A minibinder against a Dabb family protein from Rhodoferax sp.

A glutamine on a helix of the target, a Dabb family protein from Rhodoferax sp., stood out in an alanine-rich site: its amide offered hydrogen bonds amid a surface of small, nonpolar side chains.

Target sequence: MIHHCVFIHFRPEITAATQQGLWDELRALVDEIPGLREVRAGANARFEDLDHGFADGFIAVFDDRAALAAYQAHPAHQATGAKLVQAALGGVQGLMVFDLDLP

Starting binder, 63 residues: NAELRDPAFQFNLEVAGGSIKRVLEDAGDPESRRRIRQLDEAMDRKDYERLKRAVDAFWRSLQ

The predicted pose of the binder on its target:
Amino acid sequence: MIHHCVFIHFRPEITAATQQGLWDELRALVDEIPGLREVRAGANARFEDLDHGFADGFIAVFDDRAALAAYQAHPAHQATGAKLVQAALGGVQGLMVFDLDLP
Amino acid sequence: NAELRDPAFQFNLEVAGGSIKRVLEDAGDPESRRRIRQLDEAMDRKDYERLKRAVDAFWRSLQ
């Protein structure tokens, strides 16, 4: 099972409403991609003050690598993914991505 | 089309291409090997029109 974890250092002018719209676009893909189990998104709860500016993010859970590839290839994800990079401070420099392959 | 000149869109296409390639490597059949070559050529040449077509074709093959 793959946990696709994306943490974002958004540009300071990106509003909470814009962020919510991006999360809603990602959540909508759960109904369209076999093997995408869930998408959870939100702000760092800041239990520890150690996010280094990557204060928001999402976790998408996939059955396997084929489901992750389908998600990345989906035309709607192509568009939303570009918006995330555009909203990130320094483009891809504002993204931190972990793919955890867990039982 | 204008999106194909956008570096943010190009980056996401390259991520998709790499992910698809890894899946196709596991399959190993002649069609999968041909699609890997198409992805490799598009990414090596920074041919984002070809890369998008290959990524979209992979998505359509799942429908």

That glutamine was Gln78. The binder met the site with its first and third helices, which spanned the target's surface from Arg65 to Val92. All structures and binding changes described here were computed predictions, and none was measured. Each mutant was made from the best design so far, called the parent sequence, and compared with it. Replacements always refer to the binder.

1. The first mutant combined D6A, S19Q and W59L. Asp6 had hydrogen-bonded to target Gln86, Ser19 had met Ala69 and bonded to Gln72, and Trp59 had covered Ile33, Ala70, Ala73, His74 and Pro75. Modeling suggested that the binder lost much of its affinity. Leu59 reached only Ala70, and the hydrogen bonds from positions 6 and 19 vanished, as did those from binder Lys52 and Asp56 to Gln78. Leucine was probably too small to replace the indole, though the blame could not be apportioned.

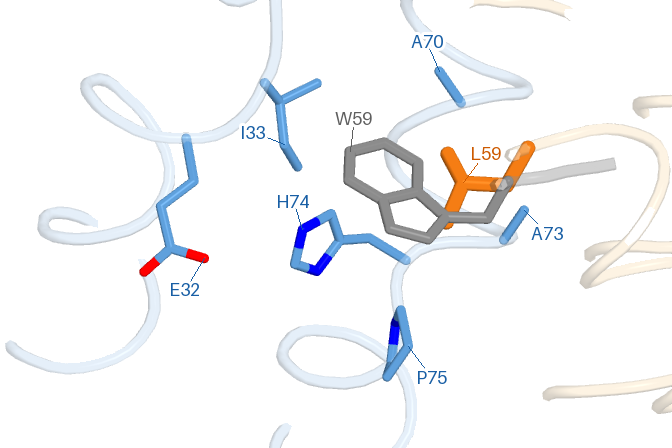
W59L beside target Ile33, Ala70, Ala73, His74 and Pro75, with the old side chain gray, the new one orange and the target blue. The close-ups each come from a single predicted structure, whose polar contacts are dashed; the discussion ignores those that don't recur across predictions.

2. Next came A8I, N12I and K46R. Ala8 had rested on target Ala82, Val85 and Gln86, Asn12 had bonded to the Gly81 backbone, and Lys46 had no lasting contact. Here the replacements sharply lowered predicted binding. Ile8 kept the same partners, Ile12 lay on Gln78, Gly81 and Ala82, and Arg46 stayed clear. However, binder Asp6, Phe9 and Leu13 each lost a contact, so the added bulk may have propped the helix away from the target.

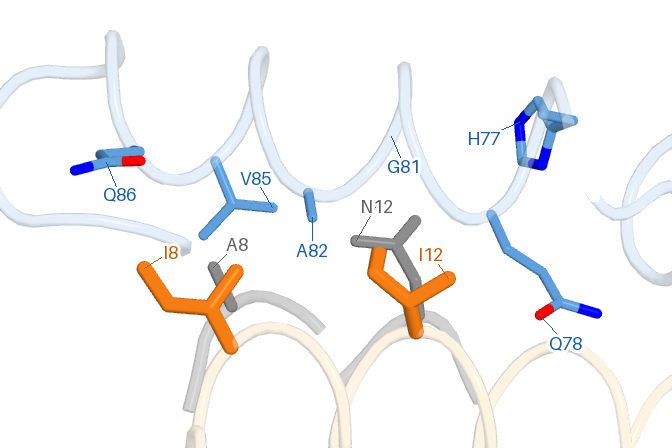
N12I and A8I with target Gln78, Gly81, Ala82, Val85 and Gln86.

3. D6Y, L13Q and D26E changed the aspartate bonded to target Gln86, a leucine lying against Gln78, and the aspartate paired with Arg65. The computed consequence was greatly weakened binding. Gln13 hydrogen-bonded to Gln78 and Glu26 kept the salt bridge, but Tyr6 found no stable partner, and binder Phe9, Asp56 and Trp59 each gave up a contact. The new bond to Gln78 may merely have displaced that of Asp56.

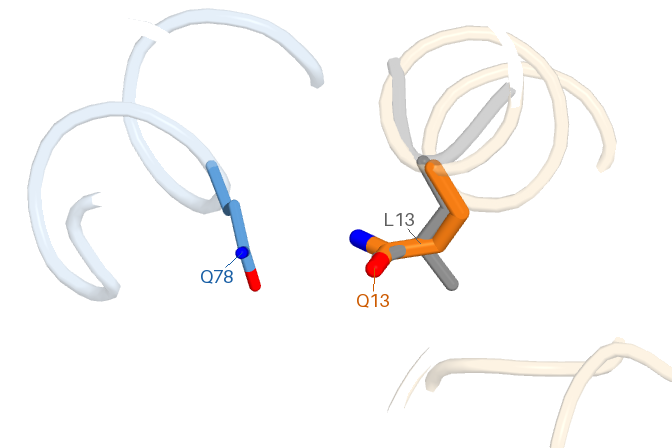
L13Q next to target Gln78.

4. V55A, D56K and F58Y all fell in the third helix, where Val55 had touched target Ala73, Asp56 had bonded to Gln78, and Phe58 had lain on Ala69. Introducing them was predicted to lower binding. Ala55 still met Ala73, and Tyr58 added a bond to the Ala66 backbone, but Lys56 only grazed Ala73. Binder Lys52 also released Gln78, and Trp59 left Ile33. The loss of hydrogen bonds at Gln78 plausibly outweighed the tyrosine's gain.

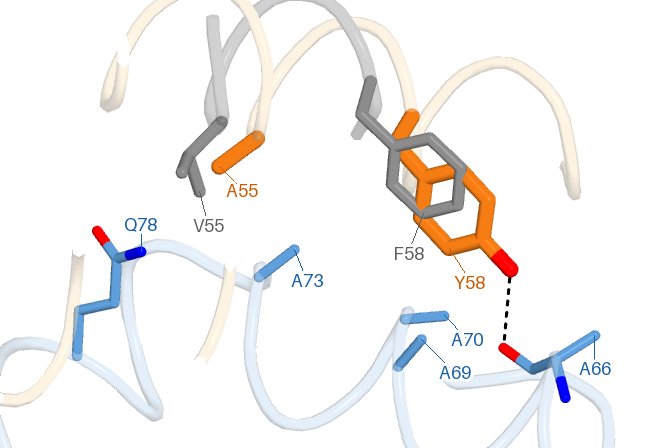
F58Y and V55A with target Ala66, Ala69, Ala70, Ala73 and Gln78.

5. A27E replaced a first-helix alanine that made no regular contact with the target. The computed verdict was beneficial, and this mutant became the parent sequence. Glu27 made no such contact either, so the interface offered no explanation. An effect on overall charge or on the binder's own helix was possible.

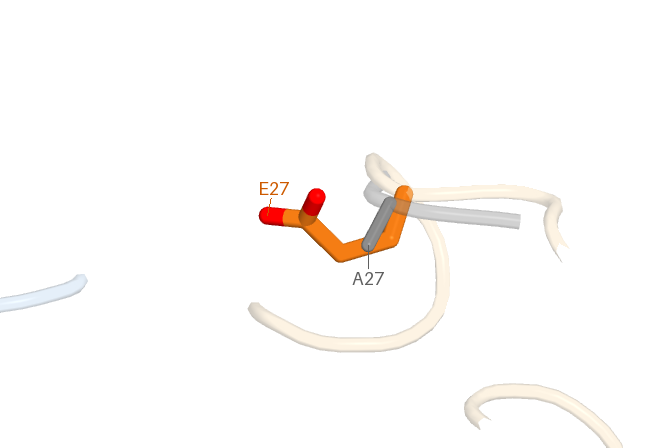
A27E, with no target residue near enough to be drawn.

6. A8V, I20Y and V23S were tried together. Ala8 had sat against target Ala82, Val85 and Gln86, Ile20 had brushed Ala69 and Ala73, and Val23 had rested on Arg65 and Ala66. Modeling suggested a severe loss of affinity. The binder could not be placed reliably, so no new contacts could be read. Crowding at position 8 or 20, or the loss of nonpolar surface at 23, could each have contributed.

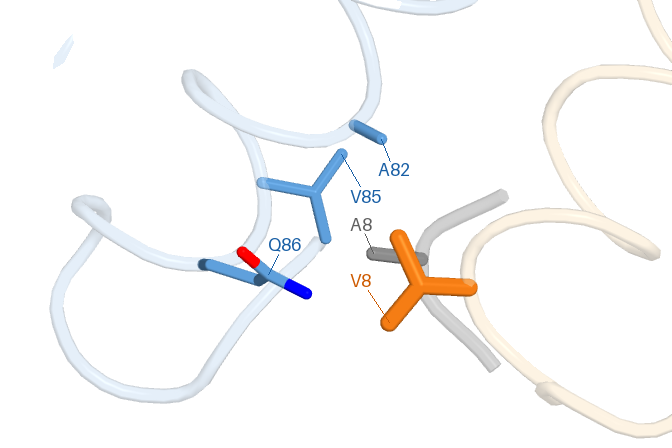
A8V facing target Ala82, Val85 and Gln86.

7. S19P, I20V and L62I altered the serine bonded to target Gln72, the isoleucine at the edge of Ala69 and Ala73, and a leucine on Ala70. Here predicted binding fell steeply. Val20 and Ile62 kept similar contacts, while Pro19 pressed on Leu68, Ala69 and Gln72 without the hydrogen bond, and binder Val23 left Arg65. Proline lacks a backbone NH and distorts helices, which made it a suspect, though not a proven one.

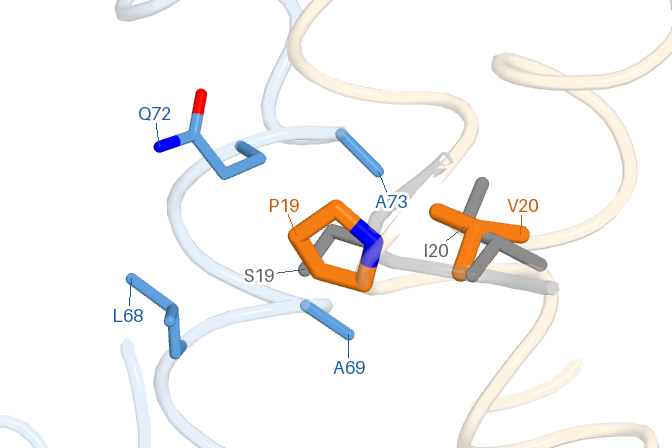
S19P and I20V with target Leu68, Ala69, Gln72 and Ala73.

8. I20M changed only the isoleucine that had skimmed target Ala69 and Ala73. The modeled consequence was much weaker binding. Met20 just reached Ala69, binder Val15 and Phe58 picked up Gln72 and Ala73 respectively, and Val23 lost Arg65. These small shifts hardly explained so large a drop. Since tyrosine and valine at this position had also appeared in poor mutants, Ile20 may have held the binder's helices in register.

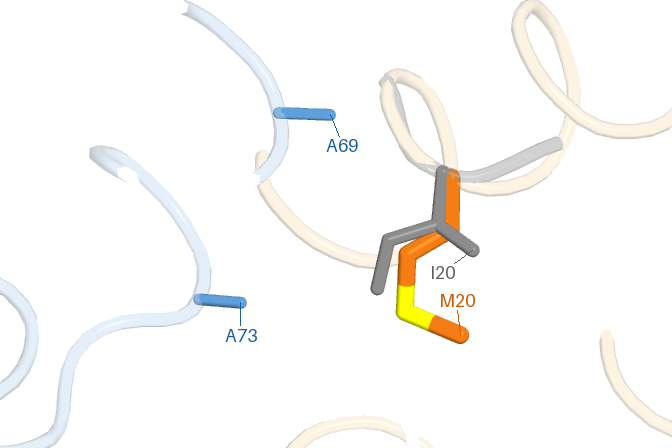
I20M near target Ala69 and Ala73.

9. This mutant carried N1S, N12V and E49R. Of the old residues, only Asn12 had engaged the target, through its bond to the Gly81 backbone. Introducing the three was predicted to raise binding, and they entered the parent sequence. Val12 nestled against Gln78, Gly81 and Ala82, Ser1 and Arg49 stayed off the target, and binder Val23 lost Ala66. Glycine leaves a hollow that a compact nonpolar group may fill well. Isoleucine had reached the same residues in mutant 2, so the opposite outcomes could reflect its extra carbon or the accompanying replacements.

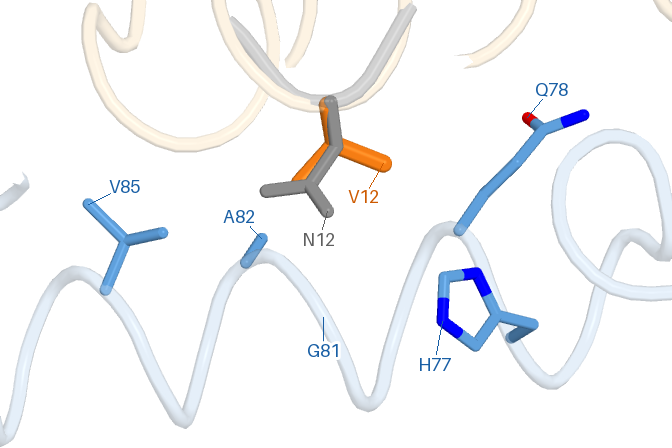
N12V against target Gln78, Gly81 and Ala82.

10. V55W put the largest side chain where valine had touched target Ala73. The computed verdict was strongly detrimental, and no trustworthy arrangement of the complex emerged. Alanine had still reached Ala73 from this position in mutant 4, which suggested a narrow gap with no room for an indole.

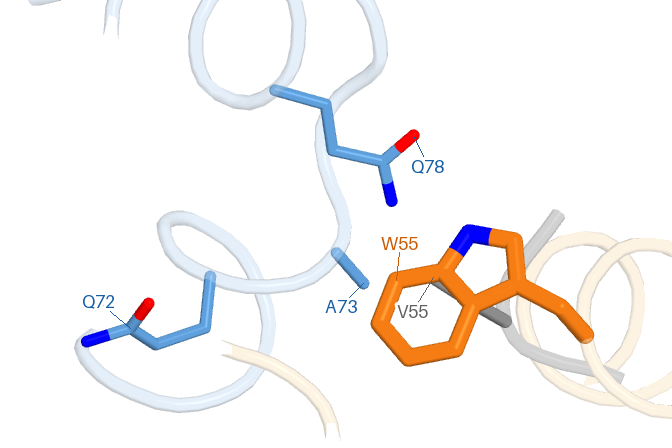
V55W with target Gln72, Ala73 and Gln78.

11. D26E, now alone, lengthened the side chain paired with target Arg65. Modeling suggested that the binder retained its affinity, and the parent sequence stood. Glu26 preserved the salt bridge, and binder Val23 regained Ala66. The flexible arginine could apparently accommodate either acid, so this replacement was unlikely to have caused the decline in mutant 3 by itself.

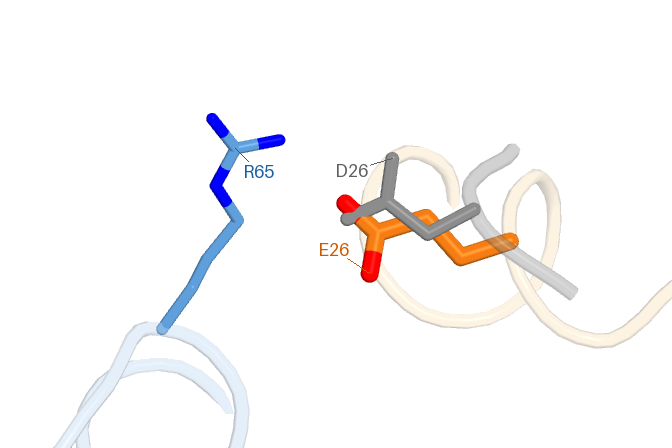
D26E opposite target Arg65.

12. K52R, F58Q and W59H replaced the lysine bonded to target Gln78, the phenylalanine on Ala69, and the tryptophan spread over Ile33 and the stretch from Ala70 to Pro75. Here predicted binding dropped heavily. Arg52 scarcely reached Gln78, Gln58 made no lasting contact, and His59 kept only Ala73 and His74. As in mutant 1, a smaller residue at 59 covered less of the patch, although the other two losses could also have mattered.

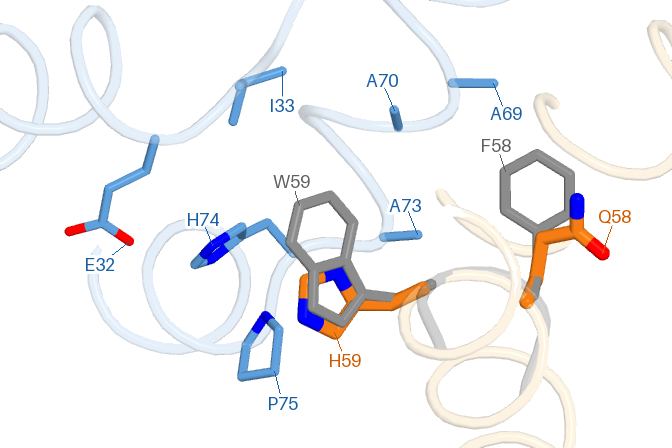
W59H and F58Q with target Ile33, Ala69, Ala70, Ala73, His74 and Pro75.

13. D6N removed the charge from the loop residue bonded to target Gln86. The predicted consequence was preserved binding, and the replacement was not kept. Asn6 made only glancing contact with Gln86. That peripheral hydrogen bond therefore seemed dispensable, and its loss was probably not the main trouble in mutants 1 and 3.

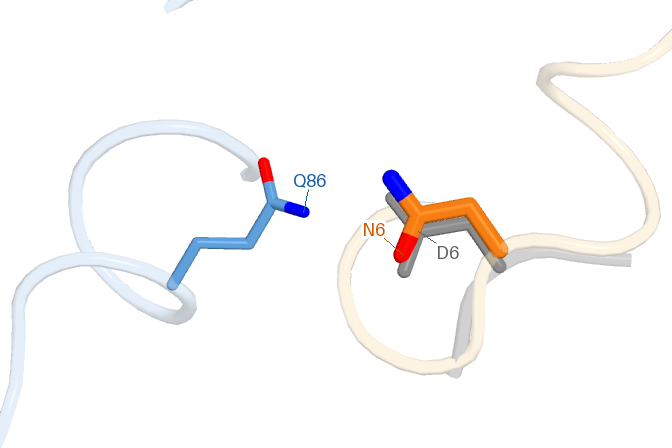
D6N beside target Gln86.

14. F9S, A16E and K52A were combined. Phe9 had lain across target Gln78 and Ala82, Ala16 had touched Gln72, and Lys52 had bonded to Gln78. Introducing them was expected, from the model, to lower binding drastically. The complex was too uncertain for contacts to be assigned. Two partners of Gln78 had been cut back and a charge placed in close quarters, any of which might have been costly.

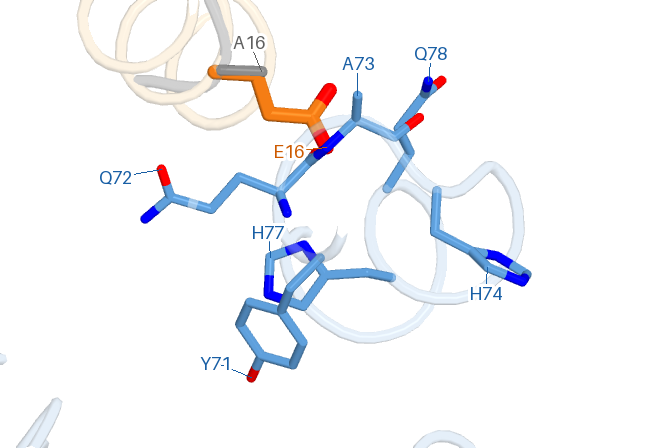
A16E laid onto the parent's pose, among target Tyr71, Gln72, Ala73, His74, His77 and Gln78.

15. A16T, R22E and D26E all lay along the first helix. Ala16 had touched target Gln72, Arg22 had grazed Arg65, and Asp26 had formed the salt bridge with it. The computed verdict was beneficial, and all three joined the parent sequence. Thr16 bonded to the Gln72 backbone and packed against Gln72 and Ala73. Glu22 took over the salt bridge as Glu26 withdrew, while binder Ser19 gained a bond to Arg65, Val23 regained Ala66, and Phe58 reached Ala73. Because D26E alone had been neutral, the gain probably came from the small hydroxyl-bearing residue, the exchange of like charges for an ion pair, or both.

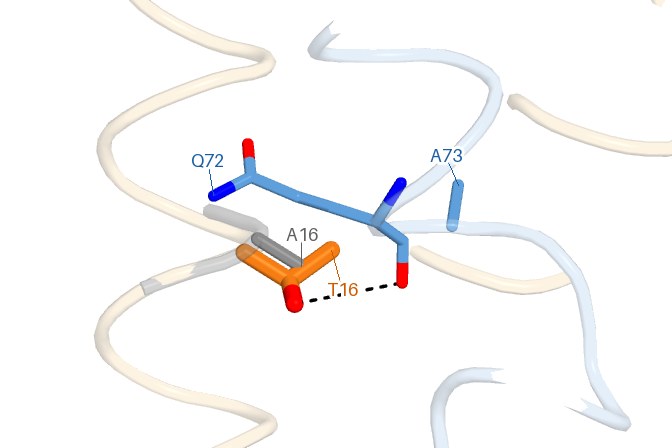
A16T against target Gln72 and Ala73.

16. L13M replaced a leucine that by then only brushed target Gln78. Modeling suggested that affinity was essentially unchanged, and the parent sequence was retained. Met13 settled on Gln78, but binder Val12 lost that contact and Thr16 lost its bond to the Gln72 backbone. The gain and the losses appeared to cancel.

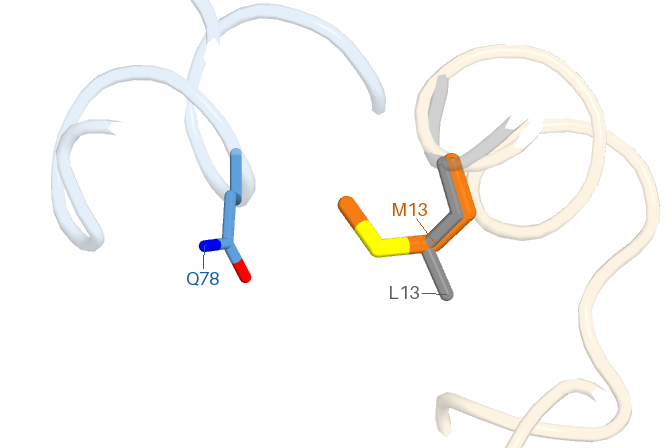
L13M alongside target Gln78.

17. D56G removed the third-helix carboxylate bonded to target Gln78. Here the replacement lowered predicted binding, and it was set aside. Gly56 had no target partner, and binder Lys52 lost its bond to Gln78 too, just as with D56K in mutant 4. Asp56 may thus have both bonded to the glutamine and positioned the lysine. Glycine could also have loosened the helix.

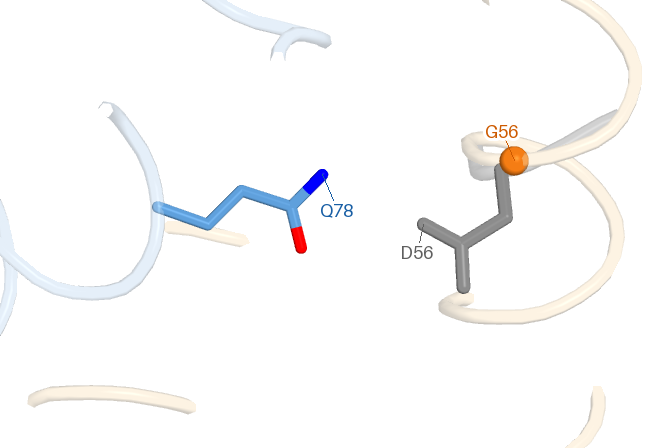
D56G near target Gln78.

The best design overall was mutant 15, which carried N1S, N12V, A16T, R22E, D26E, A27E and E49R. Its interface was modeled with confidence, and its predicted binding was far better than that of the starting binder.

Final sequence: SAELRDPAFQFVLEVTGGSIKEVLEEEGDPESRRRIRQLDEAMDRKDYRRLKRAVDAFWRSLQ

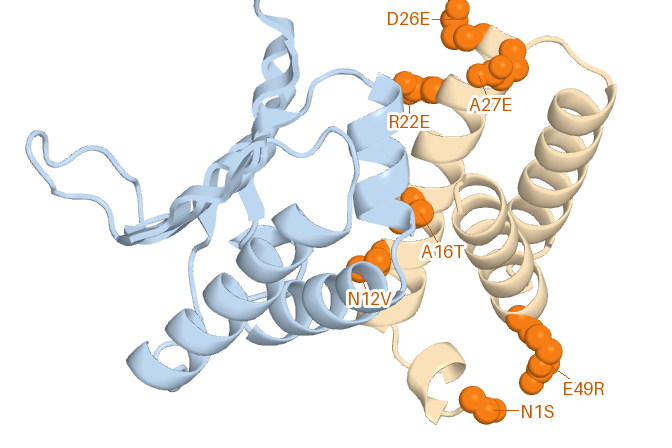
The final complex, with the target pale blue, the binder pale orange and the side chains that differ from the start as orange spheres.

The predictions favored a binder that surrounded target Gln78, with Asp56 and Lys52 supplying hydrogen bonds and Phe9 and Val12 supplying nonpolar cover. The target's patch from Ala69 to Pro75, together with Ile33, suited broad aromatic rings at binder positions 58 and 59. Close approaches suited small side chains: alanine at 8, valine at 12 and 55, and threonine and serine at 16 and 19 for hydrogen bonds to target Gln72. Target Arg65 called for a nearby acid, best placed at 22 in this series. Many of these preferences rested on combined replacements, and the benefit of Glu27 remained unexplained.

Positions 6, 13 and 26 tolerated conservative changes. The clearest things to avoid, each shown by a single replacement, were great bulk at 55, loss of the aspartate at 56, and disturbing Ile20, however little of the target it touched.